The surface that this nanobody covers on its target, a CYTH domain-containing protein from Alphaproteobacteria, combines exposed loops with stretches of strand and a neighbouring helix. It presents a mixture of nonpolar and charged side chains. All structures and binding outcomes described here are computed, and no affinity measurement supports them.

The target sequence is: MKTAKEEKPAEGSATRGARVEIERRFLVRDGAVPTRLPGEFIRQGYLVTKRFVTVRVRRVGERAFLTIKGKRRGGARPEFEYEIRPEEADTMLQDLCPHPLIEKKRVTVEHGGMLWHVDVYGGAHAGLVIAECELDSPDQVIELPDWVGIEITGDPRFRNSRLGRLT

The starting nanobody is: QVQLQESGGGLVQAGGSLRLSCAASGRIDSNYPLGWYRQAPGKERELVATILPSGITQYADSVRGRFTIARDNAKNTVYLQMNSLNPEDTAVYYCNARLIDIYSPDDGNYWGQGTQVTVSS

Structure prediction before any mutation:
């Protein structure tokens, strides 16, 4: 398989239409990460979840984004993201997205020289805690923290687009 | 205020099965994750299984494939089916309901009184 070679941005350009994300995802062991740690609040919902396109509205702290993603082809997926007004995003989330929404707090933790995102879910998915670590390559060896449990990297039950479609 | 009542414990021979039940009362809505924990004498309480309101389940490695958690939302009850029991499963089993509110520092964590499971060799 040929992955698109990602050029590192020399400047803050956001014009690329495709990127390859490589990440591993794990359930966090029960009680291993305190739920009250500081983090960034994320609320999101999906206006469209078709095989060939998704349209997502997301609040991240005080900012909000509309994201359109196309069909994945090989290692690349077209992605278009637009910052939108938070109050408009709130209206879209309330009125235009199927409920329940995805609600989570993202805590960033360092382990073994890597940054981990620990997502503590609330609302309809309360009790779910997922750790994510973004890799530079698929073969990268990582030191797993002792607070992670079973790996869920390819498990469709835990994709956010699937979680946002559960009632 | 949530109240939890376990039942179904008892004595069973190795290789046998038991089914635990936990009825929840009080103000439980569909947003509470429910679970089972156990504590053997002299050991710390450990997670056995959880089930989210969405139906997603999680299991401790030691019970995966042998135990099944299920939730009956109409009866506000959670079950733990325990198959292929061995003496290491001997413990007091506790039902748990957790209120998780990521926007508030106050978390609710509710436990039943426990039910004894004893597996004889």

Residues are numbered sequentially along each chain, without an antibody numbering scheme. In the starting model, the binder's CDR1 and CDR2 loops lie against target Ala126, Gly127 and Leu128, and CDR2 also reaches Leu27 and Phe158. The binder's CDR3 meets the strands bearing target Phe41, Glu103 and Val120, and forms hydrogen bonds to target Thr35 and Arg36. Binder Tyr37 and Arg98 both engage target Asp30. Each step modifies the working design, meaning the best so far, and is compared with it.

The first step makes Leu52Tyr, and predicted binding is far weaker than that of the working design. Leu52, in the binder's CDR2, rests against target Gly127 and Leu128. With tyrosine there, the complex cannot be modelled reliably. A glycine lets a partner approach the target backbone closely, so the longer, rigid ring may simply lack room. Leucine stays.

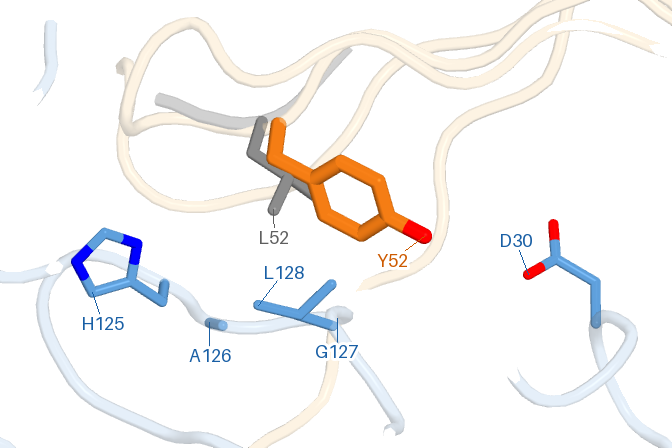
Leu52Tyr beside target Ala126, Gly127 and Leu128, with the old side chain in gray, the new one in orange and target residues in blue. Each close-up shows one of several predicted models, with close polar atoms joined by dashes; the description keeps to bonds found in a majority of the models.

In silico, the combination of Asn31Gly, Pro33Val and Gln58Ile should leave affinity about the same. In the binder's CDR1, glycine gives up Asn31's faint contact with the target loop around Ala124, while Val33 keeps proline's contact with target Gly127 but not Ala126. In CDR2, Ile58 lies against target Leu27, as glutamine did. Elsewhere, binder Pro105 loses its backbone hydrogen bond to target Arg36, and binder Arg64 approaches the like charge of target Arg157. These effects may be small or may cancel, and the set is not adopted.

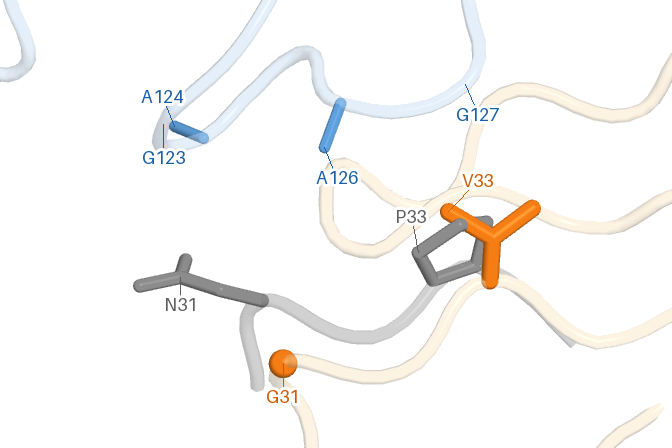
Pro33Val and Asn31Gly near target Gly123, Ala124, Ala126 and Gly127.

Next come Arg98Ser and Ile102Thr, which together are predicted to make binding much looser. Both lie in the binder's CDR3. Arg98 forms a salt bridge with target Asp30, and Ile102 nestles among target Phe41, Val120, Gly122 and the strand from Glu103 to Lys105. The variant has no dependable binding geometry. Serine cannot supply the charge, and threonine is smaller and more polar than isoleucine, so either could be responsible. Both are discarded.

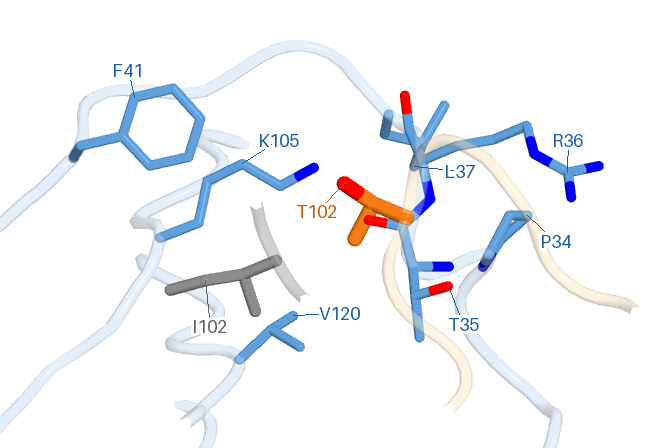
Ile102Thr near target Phe41, Lys105 and Val120, with the variant laid onto the earlier design's pose.

Following Gln58Glu, Tyr103Thr and Asp107His, predicted affinity decreases sharply. Beforehand, binder Gln58 touches target Leu27, binder Tyr103 lies on target Phe41 and hydrogen-bonds to Glu103, and binder Asp107 hydrogen-bonds to target Thr35. Afterwards, the model finds no convincing placement. A charge beside a leucine, the loss of an aromatic ring and an altered hydrogen-bonding group are all plausible costs, but this step cannot separate them. The working design is unchanged.

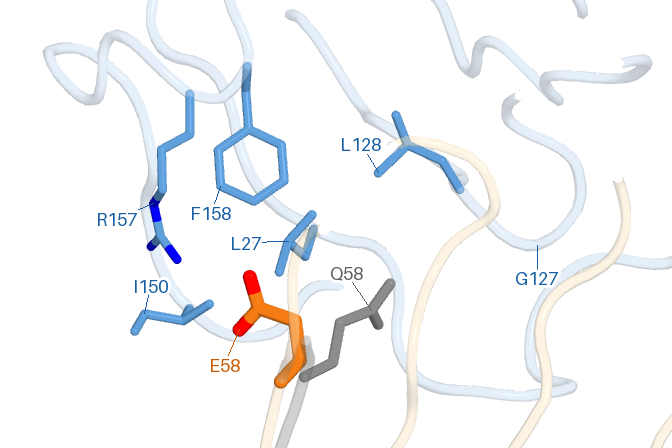
Gln58Glu near target Leu27, Leu128 and Phe158, with the variant laid onto the earlier design's pose.

Under Pro33Met, the interface is expected to become much weaker. The binder's proline fits against target Ala126 and Gly127, whereas the methionine variant cannot be positioned with confidence. Valine was tolerated here alongside other substitutions, which suggests that the difficulty is methionine's length more than the loss of the proline ring. Proline is retained.

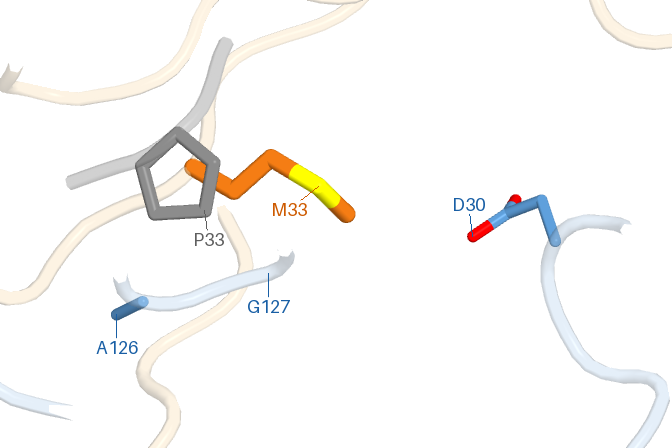
Pro33Met near target Asp30, Ala126 and Gly127.

With Gln58Met, Ile100Ala and Ile102Val, predicted binding is far weaker than in the working design. The original binder residues contact target Leu27, Ala126 and the patch around Phe41 and Val120, respectively. No trustworthy complex emerges for the variant. Shortening both CDR3 isoleucines may leave gaps in the packing, although the methionine could also contribute. None of the three is kept.

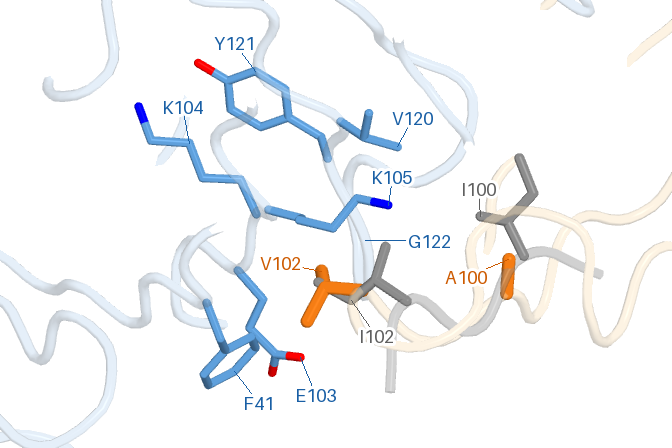
Ile102Val and Ile100Ala, with target residues including Phe41, Lys105 and Val120.

In silico, pairing Leu52Tyr with Ile56Glu should lower affinity greatly. The pair replaces the binder's nonpolar contacts with target Gly127 and Leu128, at position 52, and with Phe158, at position 56, and leaves the binding mode uncertain. Glutamate seems a poor partner for a phenyl ring, but tyrosine alone already had this effect. We learn only that glutamate does not compensate, and the pair is dropped.

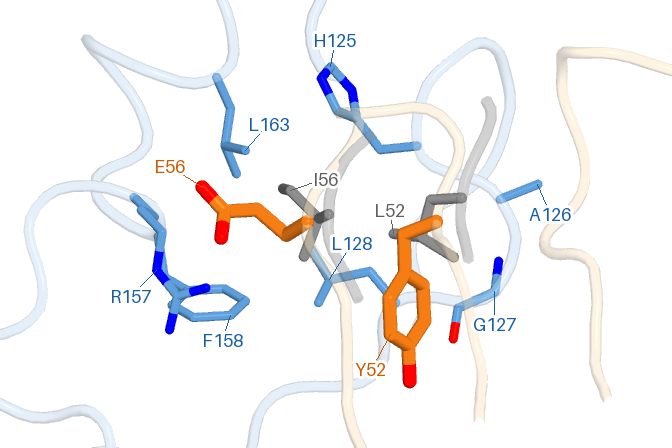
Leu52Tyr and Ile56Glu near target Gly127, Leu128 and Phe158, with the variant laid onto the earlier design's pose.

The next substitution, Pro105Gly, is predicted to give tighter binding than the working design. Pro105, in the binder's CDR3, makes a backbone hydrogen bond to target Arg36, while glycine only grazes Thr35 and Arg36. Binder Pro33 also loses contact with target Gly127. The contacts therefore do not explain the gain. One possibility is that glycine lets the loop relax from a shape imposed by proline. This variant becomes the working design.

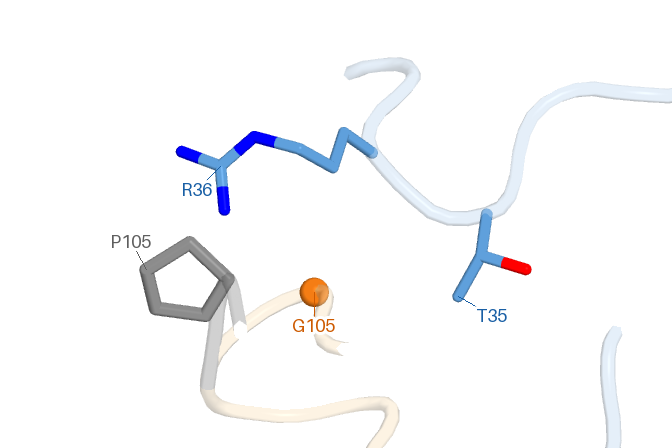
Pro105Gly beside target Thr35 and Arg36.

Following Tyr103Leu, predicted affinity decreases relative to the new working design. The binder's leucine still lies against target Phe41, but it cannot reproduce tyrosine's hydrogen bond to target Glu103. Nonpolar contact alone thus appears insufficient at a site that offers both an aromatic ring and a carboxylate. Tyrosine, which can complement both, remains.

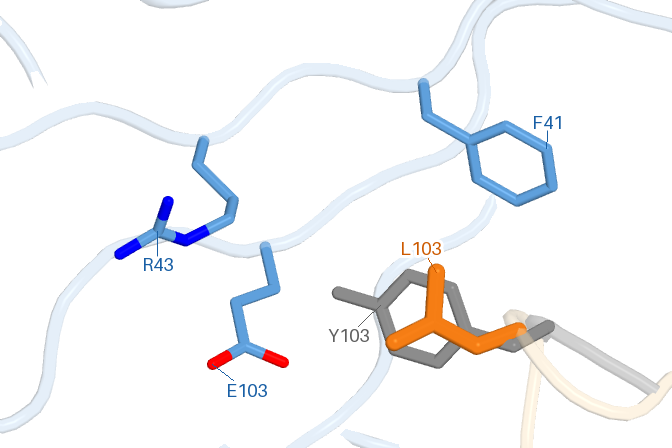
Tyr103Leu near target Phe41, Arg43 and Glu103.

Under Gln58Leu and Asp107Glu, the modelled interface becomes stronger. Binder Gln58, by now only brushing target Leu27 and Leu128, gives way to a leucine that packs against target Phe158. Binder Glu107 loses aspartate's hydrogen bond to target Thr35 and scarcely reaches that residue.

The neighbours adjust as well. Binder Ser54 gains a hydrogen bond to the backbone of target Ala124, binder Leu52 trades target Leu128 for His125, and binder Pro33 regains target Gly127. Binder Ile56 and Ile100 slip from target Phe158 and Ala126, respectively. Better nonpolar packing at position 58 is a reasonable explanation, though it is not tested alone. Both substitutions are carried forward.

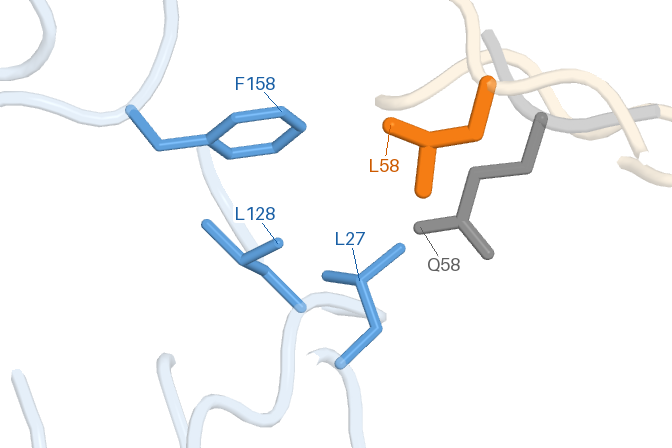
Gln58Leu near target Leu27, Leu128 and Phe158.

Leu99Met with Tyr103Met gives weaker predicted binding than the working design. In the binder's CDR3, Met99 makes fuller contact with target Ala126 than leucine did. Met103 stays against target Phe41 but has no hydrogen bond to Glu103. This repeats the loss seen with Tyr103Leu and is the likelier cause, although Met99 cannot be judged separately. Neither is retained.

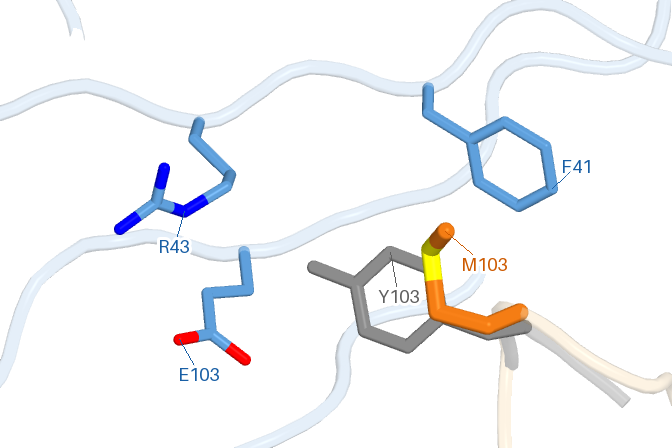
Tyr103Met near target Phe41, Arg43 and Glu103.

In silico, Asn31Gly, Asp106Ser and Glu107Asp together should raise affinity. Binder Gly31 gives up a marginal contact with target Ala126. Binder Ser106 forfeits a salt bridge to target Arg36 and lies only lightly against Thr35, while the restored Asp107 hydrogen-bonds to Thr35 again.

Binder Leu47, Leu52 and Ser54 gain packing against target Asp30, Leu128 and His125, respectively. Binder Pro33, Ile100 and Ile102 lose it with target Gly127, Thr35 and Glu103, in that order. No single substitution can take the credit, but the salt bridge appears dispensable in this setting. All three enter the working design.

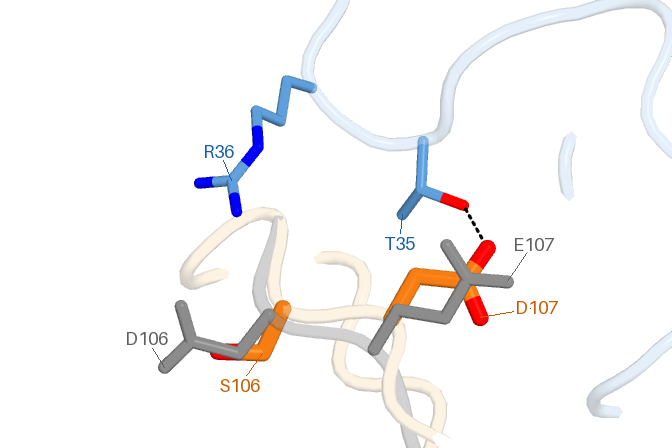
Glu107Asp and Asp106Ser beside target Thr35 and Arg36.

The variant with Pro53Phe, Ile100Leu and Gly105Ser is predicted to bind much more loosely. In CDR2, binder Phe53 largely loses proline's fit against target Ala124. In CDR3, binder Leu100 contacts target Thr35 in place of Ala126. Binder Ser105 engages the target more than glycine did, with a backbone hydrogen bond to Thr35 and packing on Arg36. Meanwhile, binder Asp107 loses its bond to target Thr35, and binder Leu58 leaves target Leu128. Poorer fit along the Ala124 to Leu128 stretch may outweigh the new contacts, and the set is rejected.

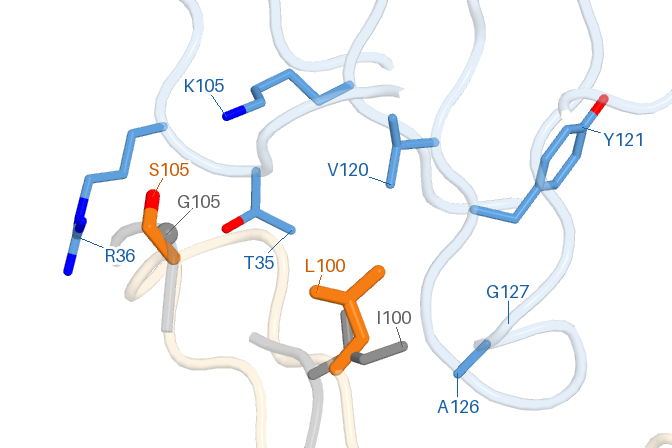
Ile100Leu and Gly105Ser near target Thr35, Arg36 and Ala126.

Following Pro33Thr and Ser54Gly, predicted affinity decreases. Binder Thr33 replaces proline's packing on target Ala126 with a hydrogen bond to its backbone, and also touches Gly127. Binder Gly54 preserves the main-chain hydrogen bond with target Ala124, but loses serine's side-chain bond and its packing against Ala124 and His125. Binder Pro53 gains target Ala126, yet Leu47 leaves target Asp30, and both Leu52 and Leu58 leave target Leu128. Removing the serine may unsettle CDR2, though threonine could share the blame. Proline and serine stay.

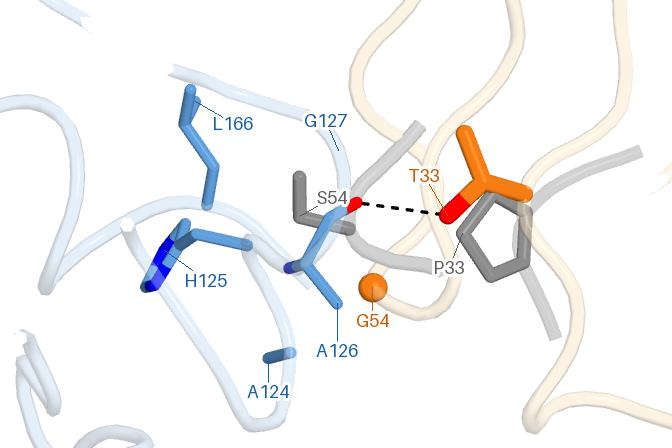
Ser54Gly and Pro33Thr near target Ala124, His125, Ala126 and Gly127.

Under Ser104Arg and Gly108Ile, the interface is expected to become stronger. Neither of these CDR3 positions makes persistent contact with the target, before or after, and binder Asp107 actually loses its hydrogen bond and packing with target Thr35. Direct contacts offer no explanation, so an effect on the loop's own conformation is only a conjecture. The pair joins the working design.

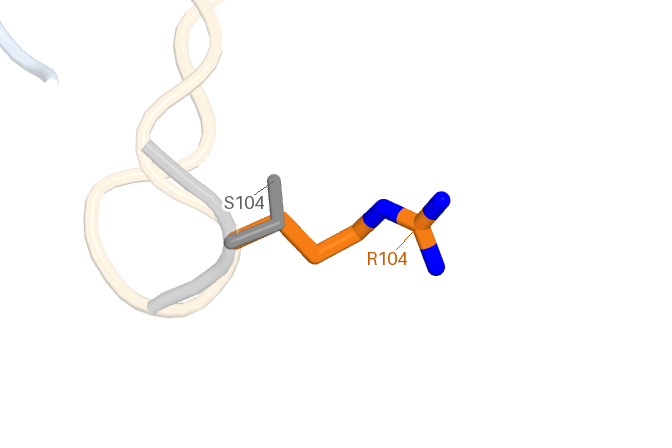
Ser104Arg, with no target residue close enough to be drawn.

Pro33Val, now made alone, leaves predicted binding roughly equivalent to that of the working design. The binder's valine keeps proline's contact with target Ala126 and adds Gly127. Binder Pro53 and Ile56 gain contacts with target Ala126 and Leu166, respectively, and binder Asp107 recovers its bond to target Thr35, while binder Ile102 loses target Val120. The result again suggests that a compact nonpolar residue suits position 33. With no clear advantage to valine, proline is kept.

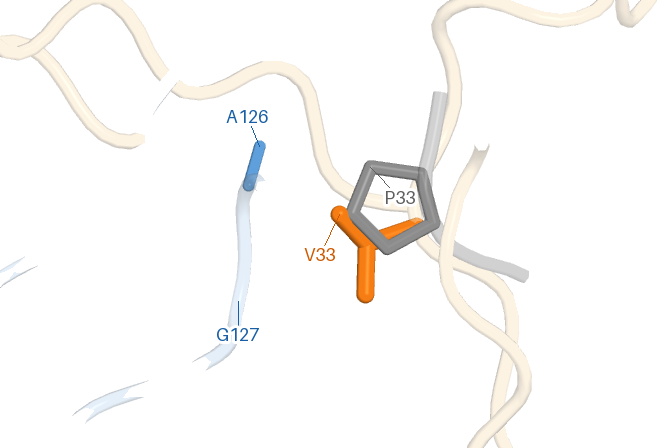
Pro33Val beside target Ala126 and Gly127.

The best design overall carries Asn31Gly, Gln58Leu, Ser104Arg, Pro105Gly, Asp106Ser and Gly108Ile, with position 107 back at its original aspartate. It is predicted to bind far better than the starting nanobody, and its interface is modelled with confidence.

Its sequence is: QVQLQESGGGLVQAGGSLRLSCAASGRIDSGYPLGWYRQAPGKERELVATILPSGITLYADSVRGRFTIARDNAKNTVYLQMNSLNPEDTAVYYCNARLIDIYRGSDINYWGQGTQVTVSS

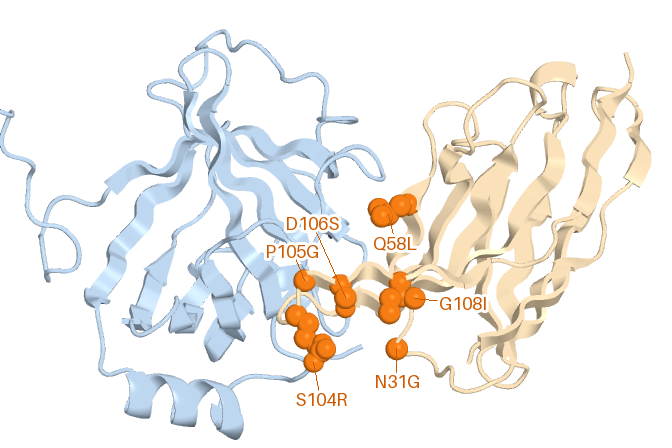
The whole final complex, with the target in pale blue, the binder in pale orange and side chains that differ from the start as orange spheres.

The predictions favor a binder that fits closely along target Ala124 to Leu128. This means proline or valine at binder position 33 and leucine at 52, avoiding the larger methionine and tyrosine, respectively. Binder Pro53, Ser54 and Ile100 complete this fit, with serine supplying hydrogen bonds, although each was changed only in combination. Nonpolar Ile56 and Leu58 cover target Phe158, with Leu58 also reaching Leu27, while binder Tyr37 and Leu47 meet target Asp30.

In CDR3, the models favor tyrosine at position 103, where it can both pack on target Phe41 and hydrogen-bond to target Glu103. The neighbouring Ile102 is best left intact against target Phe41, Lys104 and Val120, since both variants that shortened it fared much worse, albeit with other substitutions present. Near target Thr35 and Arg36, the predictions prefer glycine to proline at binder position 105 and tolerate the loss of polar contacts. Adding bonds there at the expense of the close packing elsewhere is to be avoided.